Biochemist: A tryptophan sits in a loop of the target, the M23 peptidase from Fodinibius, at the site facing our nanobody. Both chains are numbered sequentially, without an antibody scheme.

Target: MNTYSDYNFGKVMDYPDNRDALYLFDFSQGYDADFIRSKEWGIGKYNEKRSNMYLESMFHNERNVHMGIDIWTQTGAPVFSFWDGEVAYIQNNDQPGDYGPTIVIKYELNDSPLYALYGHLSEEALEMVSVGEAIKKGQKIATLGSQGVNGGWAPHLHFQLSVEDPQEADMPGVVAPENREEALQTFPDPRIVLGDLY

Starting nanobody: QVQLQESGGGLVQPGGSLRLSCAASGSVFVIMGAGWYRQAPGKQREQVATISGRRGIKYADSVKGRFTISRDNAKNTVYLQMNSLKPEDTAVYYCNAVVLDEDGLLVESWGQGTQVTVSS

The two are predicted to dock like this:
Amino acid sequence: MNTYSDYNFGKVMDYPDNRDALYLFDFSQGYDADFIRSKEWGIGKYNEKRSNMYLESMFHNERNVHMGIDIWTQTGAPVFSFWDGEVAYIQNNDQPGDYGPTIVIKYELNDSPLYALYGHLSEEALEMVSVGEAIKKGQKIATLGSQGVNGGWAPHLHFQLSVEDPQEADMPGVVAPENREEALQTFPDPRIVLGDLY
Amino acid sequence: QVQLQESGGGLVQPGGSLRLSCAASGSVFVIMGAGWYRQAPGKQREQVATISGRRGIKYADSVKGRFTISRDNAKNTVYLQMNSLKPEDTAVYYCNAVVLDEDGLLVESWGQGTQVTVSS
């Protein structure tokens, strides 16, 4: 059951409302940036096991279970807050394979905190908002970063929820399969605020 | 095509130090993650240290506090500083990396190995 079904959340990016216009990638077979770039809008799924995409263990790539949703599009595409909230953390996770510029916003929904991570942003995003700043639904908070600043990836938003305070602008974006059941409780399906992108 | 080249191995006395380097060349946009592994004769290859953006730095218990992994992203090079070396550190050391190539593919590559020998 979607615990937020009576909220009218905003979109985090300007993807078409028609779900058929969103290409649903299968990253279980690996990563191909040229193929990704060939699609105007692409979706990377929550709870997807992604072999050969993350270096958690070089001999156990099948243990890379994705805890957010990716929205693949162009560098510079605007990113918006889905609801009213407050900027909790800002950080540049600037190592290859990491989130690059990252914003975490704290929301109060049904009298409980919910944190959202917006990752792979442009360096401009580090200056567009400040920690402690009040954010309104639909406010532009960032743009997508290029491959050179976003950790080396094709341009996309990594969007991830946490019911726990991450304490910094970082969250485990993948977990091992043995930790999956616990992780699904901590990092709920982002579709509870994004809607049925797939 | 991605090639990894190790260097810096050799013969050293117990208690000595060596610094291994692993340079990535060819179709390399960026090293996404890397590690050092070692294999002594008749033994299985074992992980020594790894470095990546999401996972940070990890060490095998047997080298913790003595070895330091690091990288220079501008040079596409990964290093292993080995201090307080012991005879049991004697092995062939291999660099392994996952590289995002210039065609946008993730490619895993291994170096040829460099011999480290610790003996009096």
């Amino acid at each position: 059951m979607n615990t937020y079904s009576d909220y009218n959340f905003g979109k985090v990016m300007d993807y078409p409302d028609n779900r058929d216009a969103l290409y649903l990638f299968d990253f279980s077979q690996g990563y191909d940036a040229d193929f990704i770039r060939s699609k105007e809008w692409g979706i990377g799924k929550y709870n997807e096991k992604r072999s050969n995409m993350y270096l958690e263990s070089m001999f156990h790539n099948e243990r890379n279970v994705h805890m957010g949703i990716d929205i693949w599009t162009q560098t510079g595409a605007p990113v918006f807050s889905f609801w009213d909230g407050e900027v909790a953390y800002i950080q540049n996770n600037d190592q290859p394979g990491d989130y690059g510029p990252t914003i975490v916003i704290k929301y109060e929904l049904n009298d409980s905190p919910l944190y959202a991570l917006y990752g792979h942003l442009s360096e401009e995003a580090l200056e567009m908002v400040s920690v402690g700043e009040a954010i309104k639904k639909g406010q532009k908070i960032a743009t997508l970063g290029s491959q050179g600043v976003n950790g080396g990836w094709a341009p996309h938003l990594h969007f991830q929820l946490s019911v726990e305070d991450p304490q910094e602008a970082d969250m485990p974006g993948v977990v091992a399969p043995e930790n999956r059941e616990e992780a699904l409780q901590t990092f709920p399906d982002p579709r509870i605020v994004l809607g049925d992108l797939y | 095509q991605v090639q990894l080249q190790e260097s810096g191995g050799g013969l050293v006395q117990p208690g000595g130090s060596l610094r291994l380097s692993c340079a990535a060349s060819g179709s390399v946009f960026v090293i996404m993650g890397a590690g050092w592994y070692r294999q002594a004769p008749g033994k299985q290859r074992e992980q020594v240290a790894t470095i990546s953006g999401r996972r940070g730095i990890k060490y095998a218990d047997s080298v913790k506090g003595r070895f330091t992994i690091s990288r220079d992203n501008a040079k596409n090079t990964v290093y292993l500083q080995m201090n307080s070396l012991k005879p049991e550190d004697t092995a062939v050391y291999y660099c392994n990396a996952v590289v995002l190539d210039e065609d946008g593919l993730l490619v895993e590559s291994w170096g040829q190995g460099t011999q480290v020998t610790v003996s009096s």

How do they meet?

Structural biologist: Every structure and outcome here is computed, not measured. That tryptophan, W153, lies against the binder's M32 in CDR1. CDR2 reaches the target's D98 and Y99, while CDR3 covers its Y31 to A33, M53, L55 and M58. Each round's mutations are made in the binder and judged against the template, the best design so far.

Biochemist: What does F29->H + G33->S + L106->I do?

Structural biologist: It is predicted to bind worse. In CDR1, F29 rests on the target's Q147 and G33 grazes its L55; in CDR3, L106 meets its Y31 and M53. The variant cannot be placed reliably, so no single mutation can be blamed.

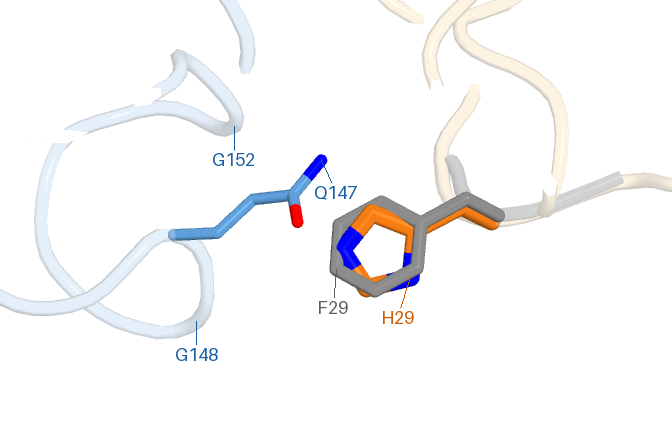
F29->H near the target's Q147, G148 and G152, with the variant overlaid on the template's pose, the old side chain gray, the new orange and target residues blue. Only one of the repeated predictions is pictured each time, with dashes for its possible hydrogen bonds; a bond that most other predictions lack is treated as absent in the text.

Biochemist: And F29->Y?

Structural biologist: Predicted affinity increases greatly, and this becomes the template. The ring still lies against the target's Q147, and the binder's R54 gains a backbone hydrogen bond to the target's D98. The hydroxyl may suit these polar surroundings, though it shows no hydrogen bond of its own.

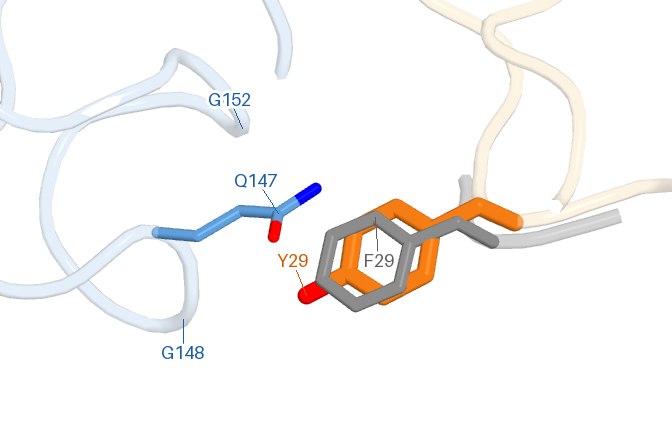
F29->Y beside the target's Q147, G148 and G152.

Biochemist: How about G53->A + N96->Y + L106->Y?

Structural biologist: That is far inferior by the score, with no trustworthy pose. In the template, G53 of CDR2 skims the target's Q95, P96 and D98, N96 of CDR3 has no stable partner, and L106 nestles against the target's Y31, M53 and W153. All three side chains grow, so crowding is plausible.

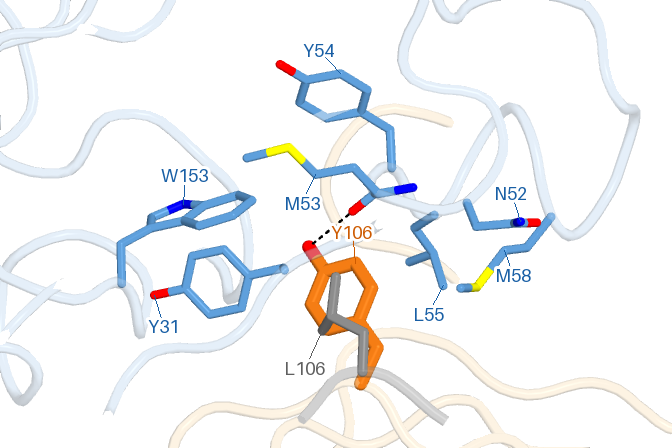
L106->Y among the target's Y31, M53 and W153.

Biochemist: What comes of S52->A + R55->K + D101->T?

Structural biologist: We expect a stronger binder, and all three carry forward. In CDR2, A52 reaches the target's F59, where serine had no lasting contact. K55 keeps arginine's salt bridge to the target's E168 but drops the one to D170. Position 101 in CDR3 has no regular partner either way. A methyl against an aromatic ring could explain the gain, but it isn't isolated.

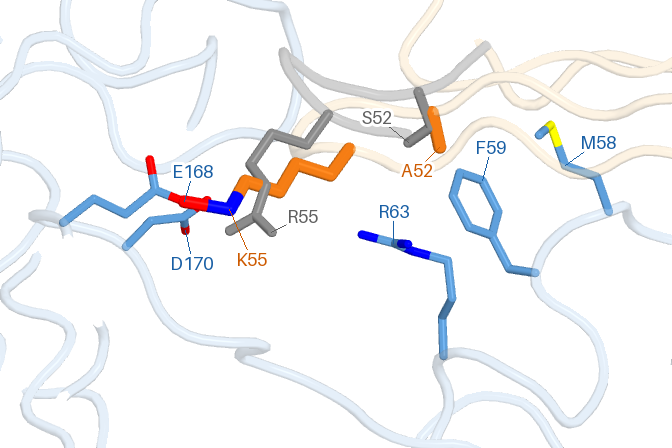
R55->K and S52->A with the target's F59, E168 and D170.

Biochemist: Then V30->T + I51->V + A52->W?

Structural biologist: This is predicted to bind better and becomes the template. Where alanine met only the target's F59, W52 contacts Y54, F59, R63, G97 and W153 and hydrogen-bonds to G97's backbone. An indole offers both a broad face and a donor, making it the likeliest contributor. T30 in CDR1 keeps valine's contact with the target's P96, and V51 in CDR2 now brushes F59. The binder's T50 also gains F59, while its framework R71 stops leaning on P96.

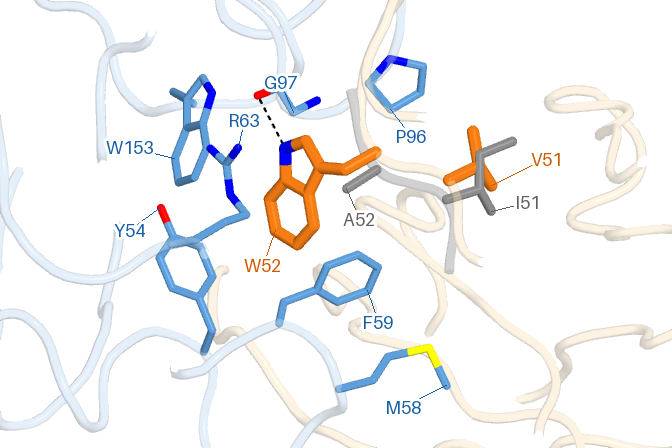
A52->W and I51->V with the target's Y54, F59, R63, G97 and W153.

Biochemist: What about L105->I, in CDR3?

Structural biologist: Predicted affinity is essentially unchanged, so leucine stays. Both isomers rest against the target's D32. The binder's N96 loses its hydrogen bond to the target's M58 backbone, and L106 its contact with W153, at no evident cost.

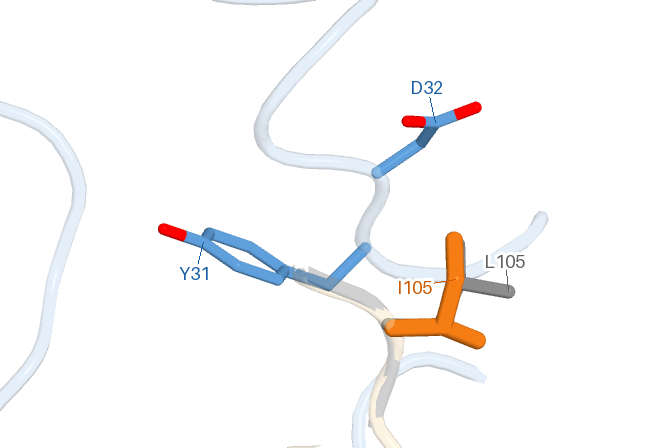
L105->I beside the target's Y31 and D32.

Biochemist: And R54->Y + N96->R + G104->N?

Structural biologist: Predicted affinity decreases sharply. In the template, R54 hydrogen-bonds to the target's N93, makes the backbone bond to D98 and forms a salt bridge with E168. N96 holds the target's M58, and G104 in CDR3 pairs backbone to backbone with its A33. The variant docks differently: tyrosine meets the target's Q185, arginine its T3 and S5, and asparagine its Y46 and R191. Losing three polar anchors together may undo the original fit.

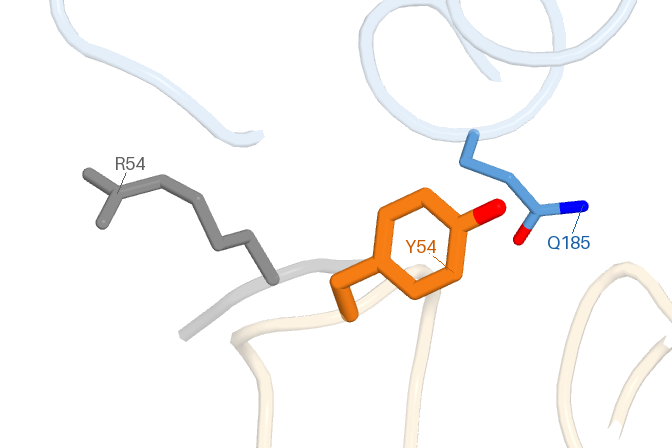
R54->Y near the target's Q185, with the old binder overlaid on the new pose.

Biochemist: Where does Y29->H + N96->T + E108->V land?

Structural biologist: Far below the template by the score. H29 only grazes the target's Q147, and T96 trades the M58 hydrogen bond for a faint touch on L55. E108 in CDR3 lies along the target's L55, E56 and S57 and bonds to S57's backbone; valine keeps none of that. The pose shifts, with the binder's T50 moving from the target's M58 and F59 to L55. These backbone bonds may help keep the loops aligned.

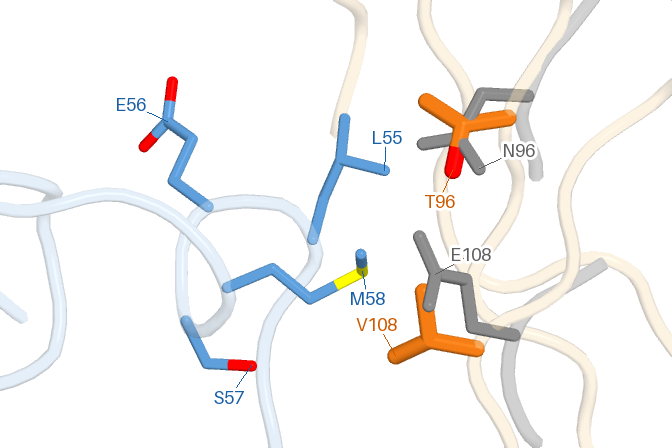
E108->V and N96->T along the target's L55, E56, S57 and M58.

Biochemist: What happens with Y29->F + W52->M + L105->K?

Structural biologist: A much weaker binder is expected. F29 still meets the target's Q147, and K105 turns the D32 contact into a salt bridge, but M52 retains only F59 of tryptophan's partners. The binder's N96 also loses its hydrogen bond, and L106 leaves the target's M53. Losing the indole and reversing the earlier tyrosine gain probably both matter.

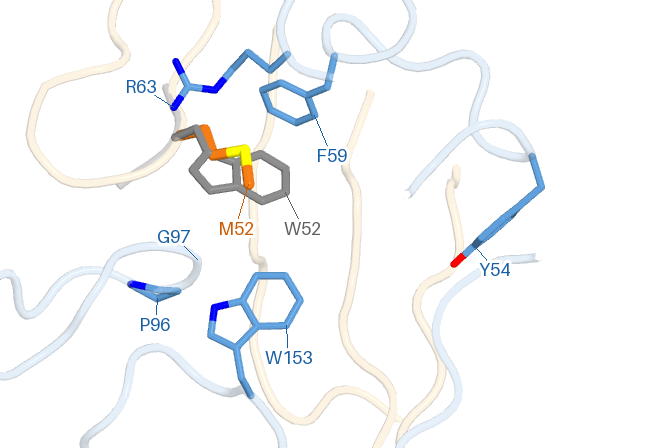
W52->M with the target's Y54, F59, R63, G97 and W153.

Biochemist: And L100->F, in CDR3?

Structural biologist: It is predicted to bind far worse. Leucine touches the target's Y31 and G152; phenylalanine keeps both and adds A33 and Q147. The contacts don't explain the loss, though a rigid ring might fit awkwardly here.

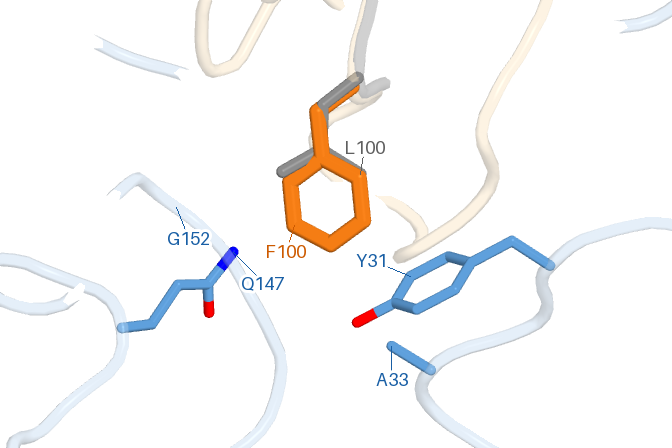
L100->F among the target's Y31, A33, Q147 and G152.

Biochemist: How does G104->Y fare?

Structural biologist: It is inferior by the score. Tyrosine lies against the target's Q147 and hydrogen-bonds to it, but the backbone bond to A33 disappears. The binder's L100 and L106 lose the target's Y31 and M53, respectively. Glycine may permit a loop shape that a side chain disturbs.

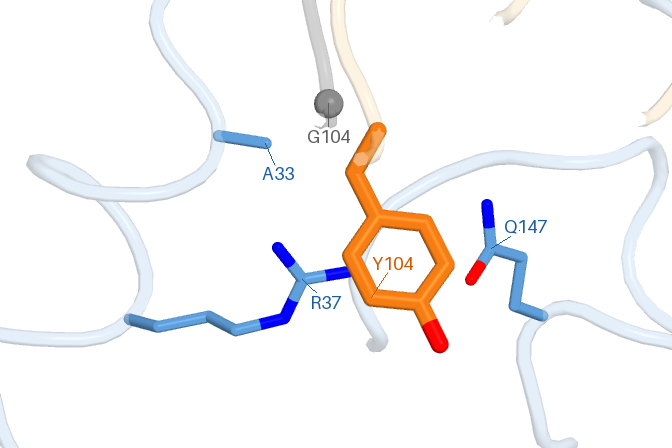
G104->Y near the target's A33, R37 and Q147.

Biochemist: What of V107->L, also in CDR3?

Structural biologist: The two are about level by the score, and valine stays. Either residue just skims the target's L55, so the extra carbon seems to have little to engage.

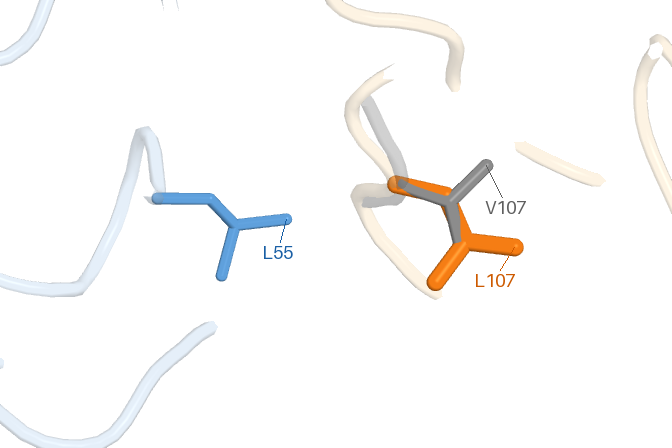
V107->L beside the target's L55.

Biochemist: And T50->M + G104->D + L105->V?

Structural biologist: Predicted affinity decreases. M50 in CDR2 keeps the target's M58 and F59 and adds E62. D104 touches A33, forms a salt bridge with R37 and hydrogen-bonds to Q147, yet lacks glycine's backbone bond. V105 lets go of the target's D32, the binder's L100 loses Y31, and its E108 sits near the like-charged E56. The new contacts apparently don't repay the disturbance to CDR3.

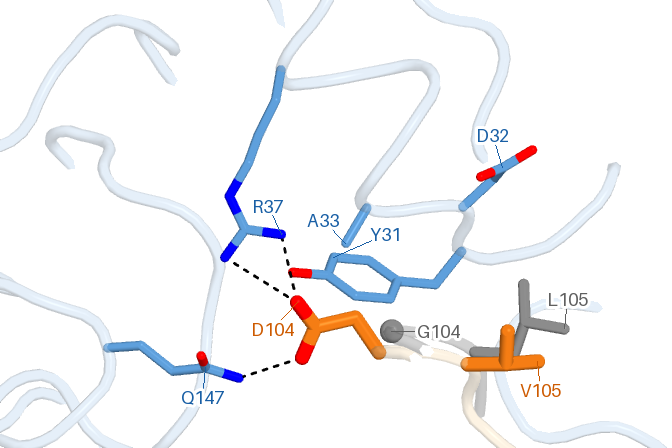
G104->D and L105->V with the target's D32, A33, R37 and Q147.

Biochemist: What does G104->L give?

Structural biologist: It is expected to be a far weaker binder. Leucine touches the target's A33 without the backbone bond, while the binder's L100 again loses Y31 and its N96 loses the M58 hydrogen bond. Aromatic, acidic and aliphatic replacements all break the A33 pairing, which suggests that backbone geometry is what counts.

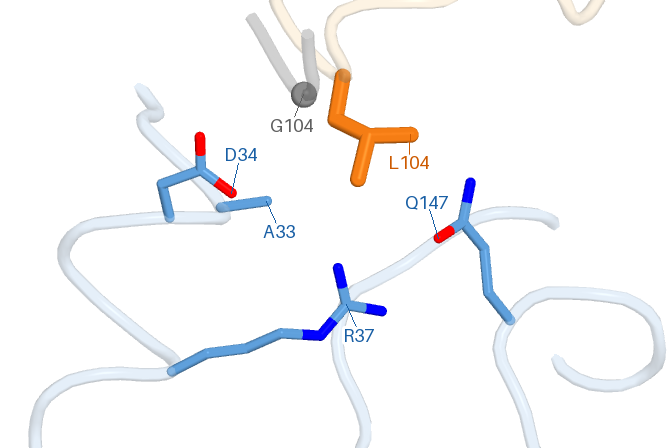
G104->L near the target's A33, D34 and R37.

Biochemist: And G35->Y, in CDR1?

Structural biologist: That one is predicted to bind worse. Glycine lightly touches the target's M58, whereas tyrosine just reaches E56. The binder's framework Y37 loses M58, and its T50 loses both M58 and F59, so the ring may push this patch away.

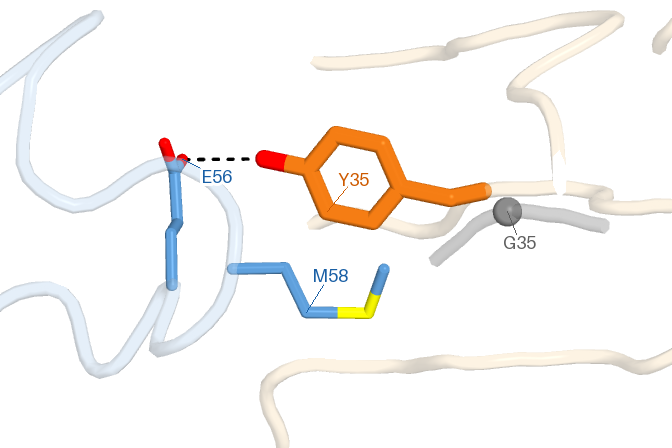
G35->Y near the target's E56 and M58.

Biochemist: What is the result of Y29->N + R54->Y + E108->Y?

Structural biologist: It is far inferior by the score, and no dependable pose emerges. It removes the ring facing the target's Q147, the arginine linking N93, D98 and E168, and the glutamate bonded to S57. Their individual costs can't be separated.

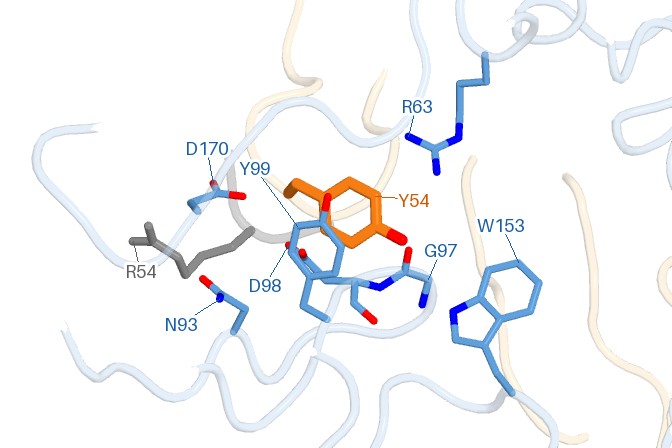
R54->Y near the target's N93, D98 and Y99, with the variant overlaid on the template's pose.

Biochemist: And G33->K + G35->T + R54->W?

Structural biologist: Predicted affinity decreases steeply, again with the placement uncertain. The two glycines lie close to the target's F59 and M58, perhaps leaving little room for side chains, and tryptophan cannot reproduce arginine's salt bridge to E168.

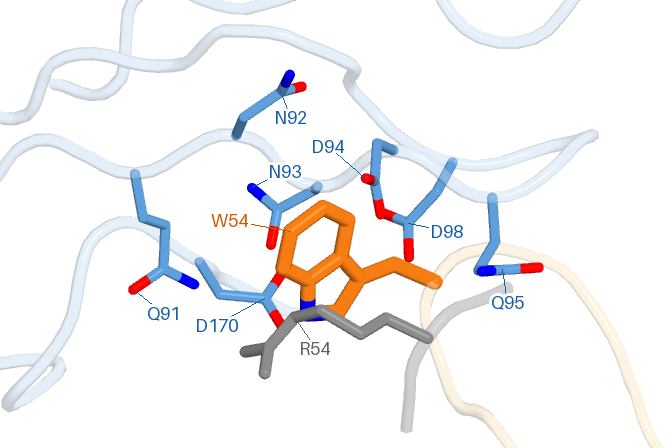
R54->W near the target's N93, Q95 and D98, with the variant overlaid on the template's pose.

Biochemist: Which design is best overall?

Structural biologist: The one from the fifth round, carrying F29->Y + V30->T + I51->V + S52->W + R55->K + D101->T. It is predicted to bind far better than the start, with a confidently modelled interface.

Final nanobody: QVQLQESGGGLVQPGGSLRLSCAASGSVYTIMGAGWYRQAPGKQREQVATVWGRKGIKYADSVKGRFTISRDNAKNTVYLQMNSLKPEDTAVYYCNAVVLTEDGLLVESWGQGTQVTVSS

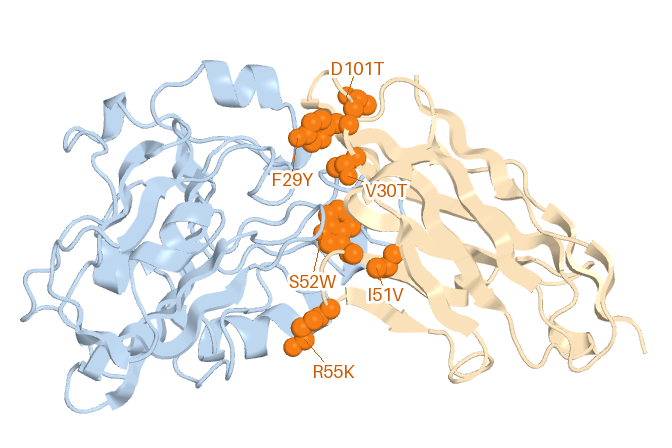
The final complex, with the target pale blue, the binder pale orange and side chains that differ from the start as orange spheres.

Biochemist: So what does this target want from a binder?

Structural biologist: The predictions favor tyrosine at binder position 29, against the target's Q147, and tryptophan at 52, among its Y54, F59, R63, G97 and W153. Only the tyrosine's benefit is isolated. They favor positive charges in CDR2, with R54 and K55 facing the target's E168 and K58 facing its E62, though R54 is only ever replaced alongside other residues.

In CDR3 they favor leucine at 100 and glycine at 104, preserving the backbone bond to the target's A33. The binder's L106 covers the target's Y31, M53 and W153, while its N96 and E108 supply hydrogen bonds to the M58 and S57 backbones. Positions 105 and 107 tolerate similar aliphatic residues.

They disfavor rings at 35 and 100 and every side chain tried at 104, and no variant with an aromatic at 54 fares well. Extra contacts are no guarantee of better predicted binding, especially when they cost an existing backbone bond.